Side-chain replacements in a minibinder against SAP18

The starting design is a 65-residue helical minibinder modelled against the 18 kDa Sin3-associated polypeptide (SAP18) from Pancrustacea.

Target sequence: MTAIESFVTSIDEKTVDREKTCPLLLRVFTNFGKHNNVSDFHNGFPPNQLQIYTWMDATLRELTNLIREVNPEAQQRGTCFYFTLLTPERGTSRFHVRDIGQTICGQKGPDDNKTLQQCRFIIGDYMDVKILTPKRNRMY

Starting binder: EDEFKKILAYLEEEFKKVKSQEELQKLWQLLLEMGYSSKTILKAFYEVAKKNGFIFYDKQSLLLQ

Backbone model:
């Protein structure tokens, strides 16, 4: 529990004023074909880290668009993005892992407008994103 | 303006040191206490983050790109 958790709760009761709110650091890790192994997080990090400064009202659709901007292979229509959150258990190599939703490039979906707040994001969580492209799921 | 340039110069080294949300919040609060507006601070954060290869989500920035 960080000292800022109560601020997140207050933001939940009101819309985020991004121009007056300190951004949060979101660490996103991507992998094609499958989620990164949880064990990769306890000795360091998986290789494909994105460090995103954003706010608690960021949606899964908006995060999908950012991921696509830096991953040309993920820009194809029909590409699926599967989101999980990993909450570190202090003092161990264990994580609490939660599926929070999915999006599809070029298609509207029910999870598109889910915010980090609605996903119960906790500052310090890692976000792991499995990317499945429509043409191939095998590695190059 | 001069305020934006002053914040940028300060952030060149201080932004690299930020490894946690707590450190980011302290930096944010310090800049506010120095008298800078939150809009100018965010503009500088955006520029330094971009220079260091970080993604800064901002609806205005997304629309401009």
């Amino acid at each position: 529990m960080t000292a800022i958790e109560s601020f997140v709760t207050s933001i939940d009761e009101k819309t985020v004023d991004r121009e007056k709110t300190c951004p949060l650091l979101l660490r996103v890790f991507t992998n094609f074909g499958k989620h990164n192994n949880v064990s990769d997080f306890h000795n360091g990090f998986p290789p494909n880290q994105l460090q995103i400064y954003t706010w608690m009202d960021a949606t899964l659709r908006e995060l999908t668009n950012l991921i696509r901007e830096v991953n040309p292979e993920a820009q194809q229509r029909g590409t699926c993005f599967y989101f999980t959150l990993l909450t570190p258990e202090r003092g161990t190599s264990r994580f609490h892992v939660r599926d929070i939703g999915q999006t599809i490039c070029g298609q509207k979906g029910p999870d598109d407008n889910k915010t980090l707040q609605q996903c119960r994001f906790i500052i310090g969580d890692y976000m792991d994103v499995k990317i499945l492209t429509p043409k191939r799921n095998r590695m190059y | 303006e001069d305020e934006f340039k002053k914040i940028l110069a300060y952030l060149e080294e201080e932004f690299k040191k930020v490894k946690s949300q707590e450190e980011l919040q302290k930096l944010w609060q310090l800049l506010l206490e120095m008298g800078y507006s939150s809009k100018t601070i965010l503009k500088a954060f955006y520029e330094v983050a971009k220079k260091n290869g970080f993604i800064f989500y901002d609806k205005q920035s997304l629309l401009l790109q």

The binder's second and third helices lie against a target loop that includes Glu19, Cys22 and Pro23. The binder loop from Phe54 to Tyr57 runs along a target strand, making backbone hydrogen bonds with Gln51 and Tyr53, and reaches a target helix at Glu62 and Leu66.

Every structure and outcome here comes from computer prediction, and nothing was measured in a laboratory. All replacements are in the binder. Each variant is built on and compared with the reference, the best design so far.

Problem. What does p.Phe15Leu do in the first helix?

Solution. Predicted affinity is lower. Phe15 rests against target Tyr53, whereas leucine only grazes it. The smaller side chain probably lacks the reach to cover that ring.

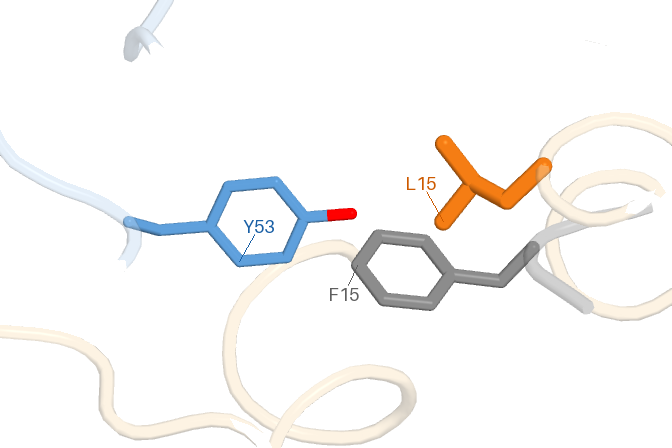
The p.Phe15Leu site beside target Tyr53, with the old side chain gray, the new one orange and target residues blue. In every panel, a dashed line is a polar contact in that particular model; the discussion ignores those that don't recur across predictions.

Problem. How does p.Phe45Lys, in the third helix, fare?

Solution. Computed binding goes down sharply, and the model finds no reliable pose. The replaced phenylalanine lies on target Pro23. Aromatic rings stack well on proline, and a charged lysine is probably a poor substitute.

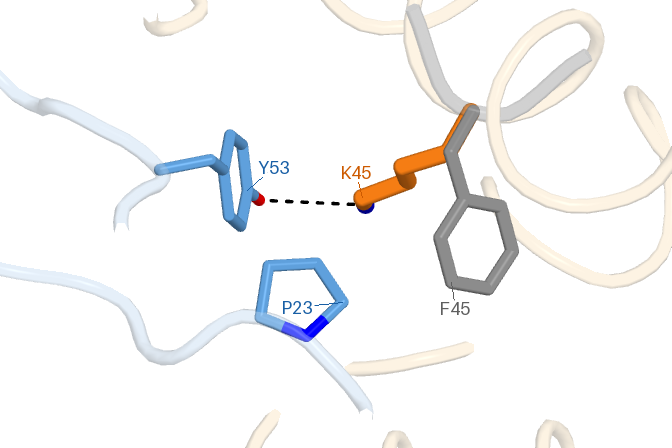
The p.Phe45Lys site with target Pro23 and Tyr53.

Problem. What happens with p.Ser38Asp/Phe45Lys, both in the third helix?

Solution. The variant comes out far behind in the prediction, with its placement uncertain. Ser38 hydrogen-bonds to the backbone of target Glu19, and aspartate would bring negative charge near that acidic residue. But Lys45 alone already unsettles the pose, so the aspartate's effect is unknown.

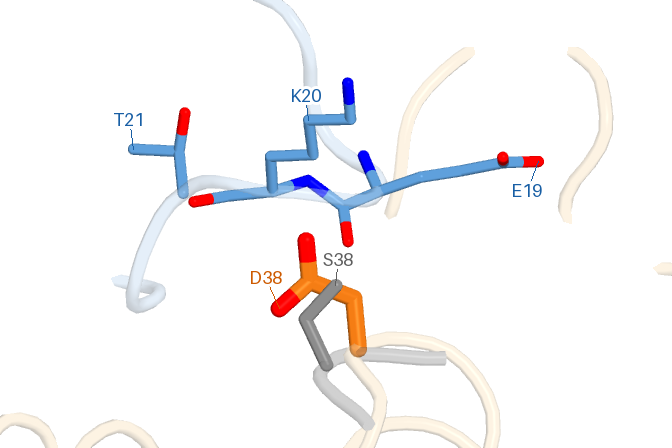
The p.Ser38Asp site, overlaid on the reference pose, with target Glu19, Lys20 and Thr21.

Problem. What follows from p.Tyr57Met in the loop after the third helix?

Solution. It is predicted to improve binding and becomes the reference. Methionine gives up tyrosine's hydrogen bond to target Glu62 and its contact with Arg18, but reaches Ile52 and Leu63. It still packs against Thr54, Glu62 and Leu66 and keeps the backbone bond to Tyr53. A flexible, nonpolar chain seems to suit this groove between strand and helix. Binder Phe54 also gains contact with target Leu25.

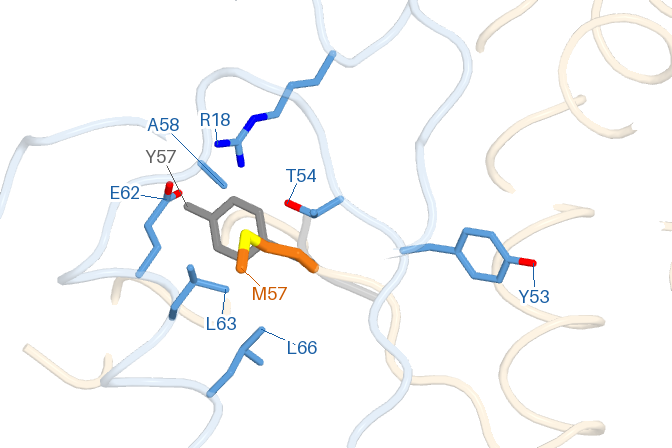
The p.Tyr57Met site among target Arg18, Tyr53, Thr54, Glu62, Leu63 and Leu66.

Problem. How does p.Phe56Leu/Lys59Phe, in that loop and the fourth helix, compare?

Solution. Predicted affinity is higher, and both replacements are carried forward. Leu56 meets the same target residues as phenylalanine: Pro23, Tyr53 and Trp55. Neither residue at position 59 holds a steady target contact. Target Tyr53 exchanges binder Ala49 for Phe45 as a partner, suggesting some repacking, but neither replacement can be credited alone.

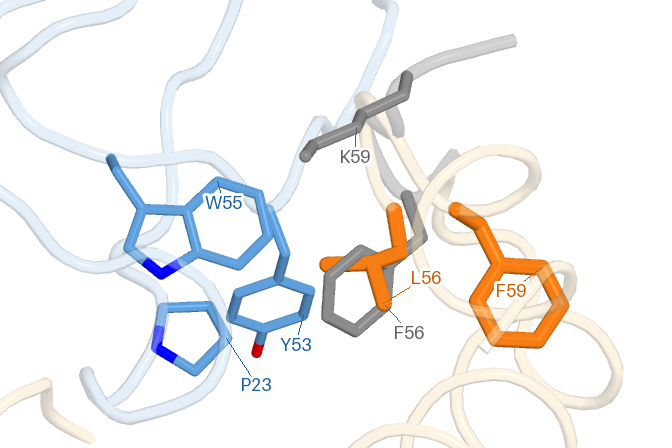
The p.Phe56Leu/Lys59Phe replacements with target Pro23, Tyr53 and Trp55.

Problem. What is the effect of p.Phe45Gln?

Solution. It is predicted to impair binding severely. Glutamine keeps target Pro23 but loses Tyr53. Despite some gains elsewhere, binder Phe15, Leu42 and Leu56 lose their contacts with target Tyr53, Pro23 and Trp55, respectively. Even an uncharged polar group seems unable to support this hydrophobic cluster.

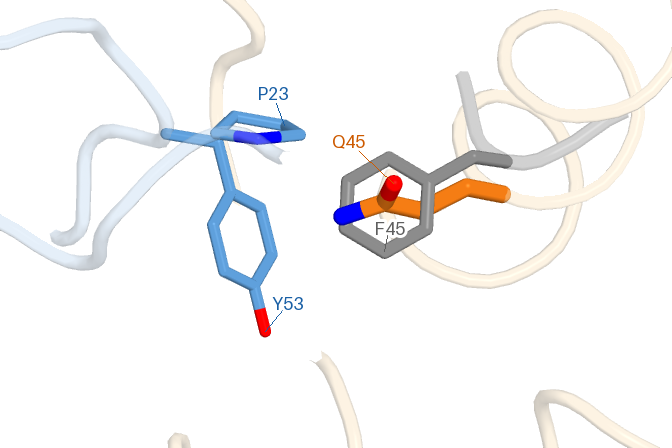
The p.Phe45Gln site with target Pro23 and Tyr53.

Problem. Does adding a hydroxyl through p.Phe54Tyr matter?

Solution. The variant comes out behind in the prediction. Both rings lie against target Leu25, Gln51 and Tyr53, so the contacts do not explain the difference.

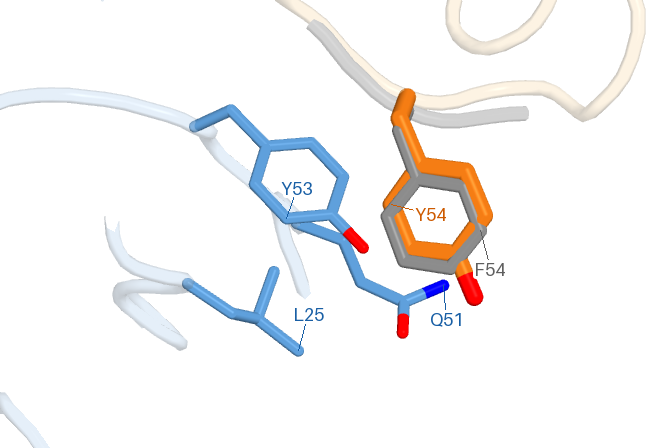
The p.Phe54Tyr site with target Leu25, Gln51 and Tyr53.

Problem. What does p.Phe45Glu/Leu62Val do in the third and fourth helices?

Solution. Predicted affinity is much lower, and the pose shifts. Glu45 only brushes target Pro23 and loses Tyr53, while binder Phe54 comes away from Leu25, Gln51 and Tyr53. Val62 keeps target Glu19 and adds Arg18. The other results at position 45 make glutamate the likelier cause, though this pair does not isolate it.

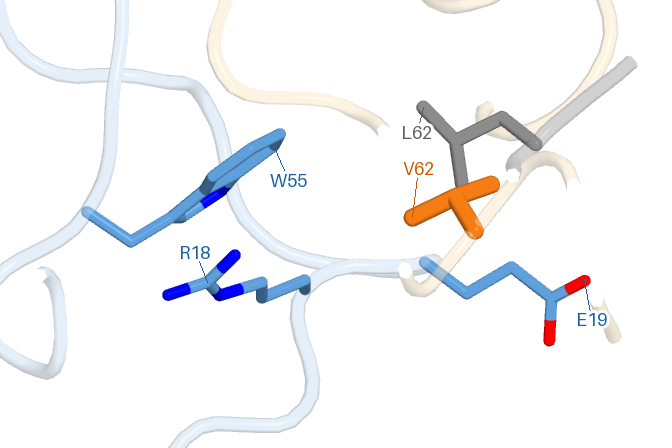
The p.Leu62Val site with target Arg18, Glu19 and Trp55.

Problem. Where does p.Phe54Ile/Leu62Asn stand?

Solution. Computed binding goes down. Ile54 retains target Gln51 and Tyr53 but misses Leu25, and Asn62 lacks leucine's contact with target Glu19. Binder Phe45 also slips off Tyr53. Either replacement could contribute.

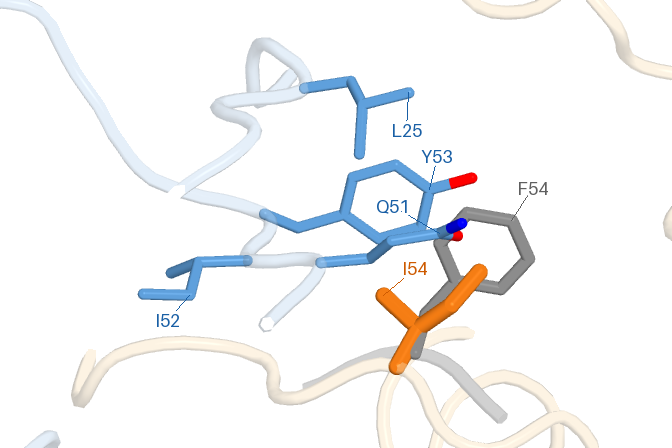
The p.Phe54Ile site with target Leu25, Gln51, Ile52 and Tyr53.

Problem. What comes of p.Gln21Leu/Met57Asn, in the second helix and the loop?

Solution. The pair is predicted to impair binding greatly and leaves no dependable pose. In the reference, Gln21 hydrogen-bonds to the target backbone at Pro23 and Leu25, which leucine's side chain cannot do. Asparagine, meanwhile, is shorter and more polar than the methionine lying against target Ile52 and Leu63. Either change, or both, could be responsible.

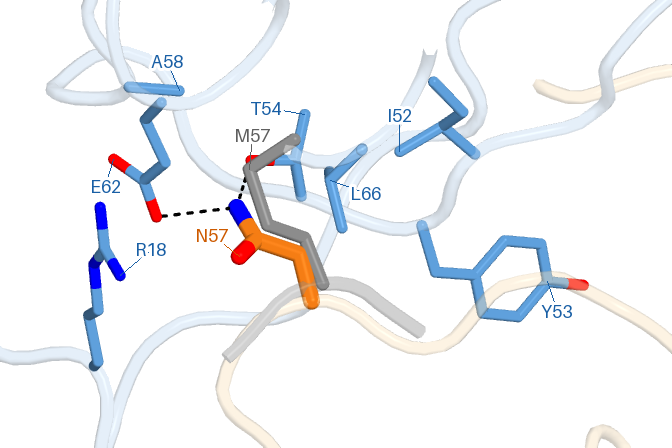
The p.Met57Asn site among target Ile52, Tyr53, Thr54, Glu62 and Leu66.

Problem. How does the second helix respond to p.Leu24Ala?

Solution. Predicted affinity is lower. Binder Leu24 bridges target Cys22 and Tyr53, while alanine scarcely reaches Cys22. Among other shifts, binder Leu56 loses target Pro23 and Trp55. The missing bulk probably loosens the surrounding packing.

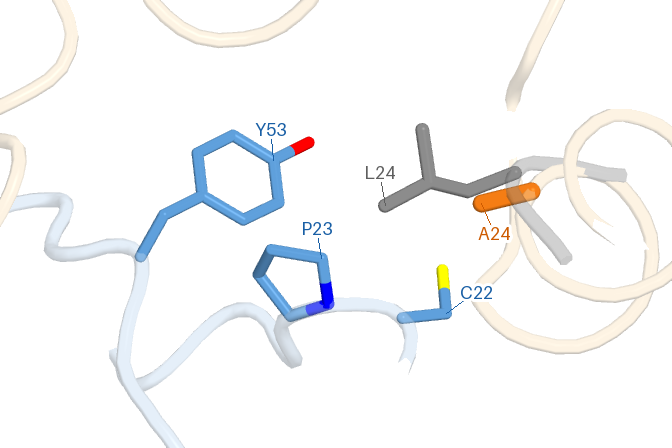
The p.Leu24Ala site with target Cys22, Pro23 and Tyr53.

Problem. What about p.Gln65Lys at the C-terminus?

Solution. Computed binding is essentially unchanged, and the reference stays. Glutamine has no lasting target contact, and lysine only skims target Glu19. Opposite charges this loosely associated probably contribute little.

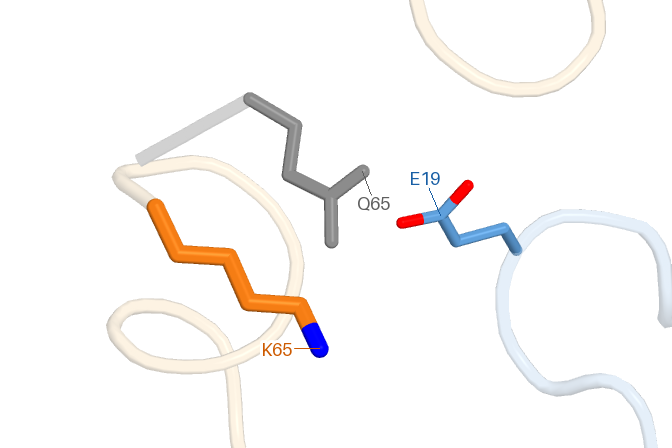
The p.Gln65Lys site near target Glu19, with the old binder overlaid on the new pose.

Problem. What does p.Trp28Ser do in the second helix?

Solution. The variant falls far behind in the prediction, and the model cannot place it with confidence. Trp28 spreads across target Thr21, Cys22 and Pro23. A small, polar serine presumably leaves that stretch of loop uncovered.

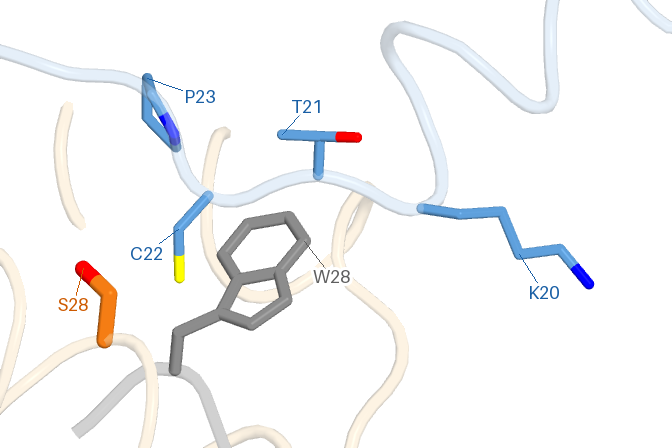
The p.Trp28Ser site with target Lys20, Thr21, Cys22 and Pro23.

Problem. How does p.Ala49Leu, in the third helix, compare?

Solution. Computed binding goes up, and this variant becomes the reference. Alanine hardly reaches target Tyr53, whereas leucine packs against it, probably filling spare room beside the ring. Binder Ser38 and Met57 gain contacts with target Lys20 and Leu66. The improvement comes even though binder Leu42 leaves target Glu19 and binder Asp58 sits close to the like-charged target Glu62.

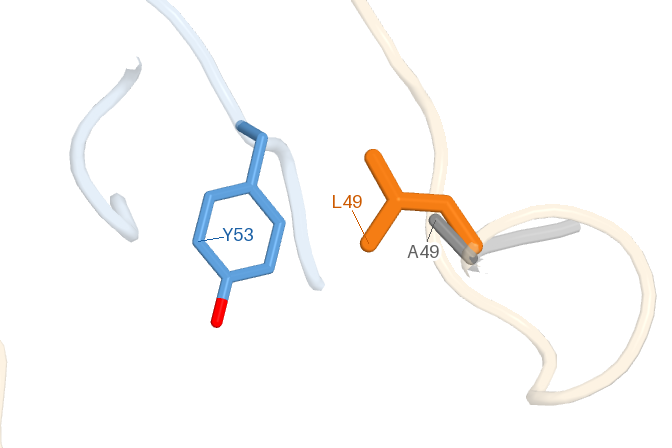
The p.Ala49Leu site beside target Tyr53.

Problem. What follows from p.Ser20Thr/Asn52Arg, before the second helix and in the third?

Solution. Predicted affinity is lower. Neither position touches the target steadily, before or after. Contacts shift elsewhere, with binder Phe15 leaving target Tyr53, so the effect may be indirect, but its cause is unclear.

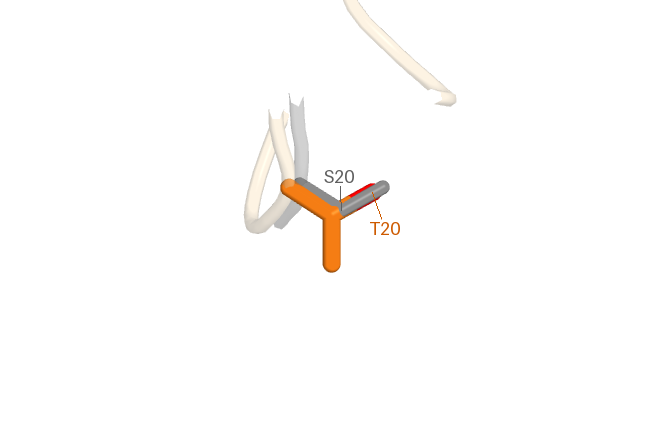
The p.Ser20Thr site, with no target residue close enough to draw.

Problem. How does p.Phe54Ile/Leu63Ile fare?

Solution. It comes out about level in the prediction and is not carried forward. Ile54 again loses target Leu25 while keeping Gln51 and Tyr53, and position 63 stays without a steady target contact. The Leu25 contact thus seems dispensable here. That hints at Asn62 as the cause of the drop with p.Phe54Ile/Leu62Asn, although the references differ.

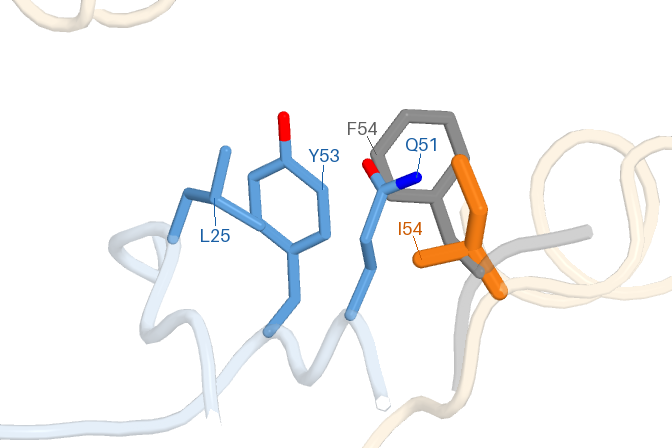
The p.Phe54Ile site with target Leu25, Gln51 and Tyr53.

The best design overall is p.Ala49Leu/Phe56Leu/Tyr57Met/Lys59Phe. Its predicted affinity is much higher than the starting design's, and its interface is modelled with confidence.

Final binder: EDEFKKILAYLEEEFKKVKSQEELQKLWQLLLEMGYSSKTILKAFYEVLKKNGFILMDFQSLLLQ

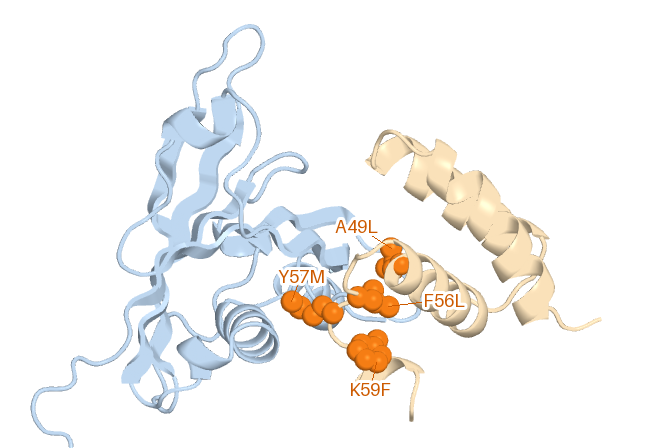
The final complex, with the target pale blue, the binder pale orange and side chains that differ from the start as orange spheres.

The predictions favor a binder that surrounds target Pro23 and Tyr53 with substantial hydrophobic side chains. Phe45 touches both, and Trp28 covers the target loop from Thr21 to Pro23. Phe15, Leu24 and Leu49 enclose Tyr53, each doing better than the smaller residue compared with it. Along the target strand, the favored design keeps backbone hydrogen bonds from Ile55 and Met57, with flexible, nonpolar Met57 reaching toward target Ile52, Leu63 and Leu66. Position 54 prefers phenylalanine to tyrosine and may tolerate isoleucine. Leu56 with Phe59, and the backbone-binding Gln21 and Ser38, belong to the best design, though none was tested alone.

The predictions argue against polar or charged residues at binder position 45, smaller side chains at 15, 24 and 28, and combining Leu21 with Asn57.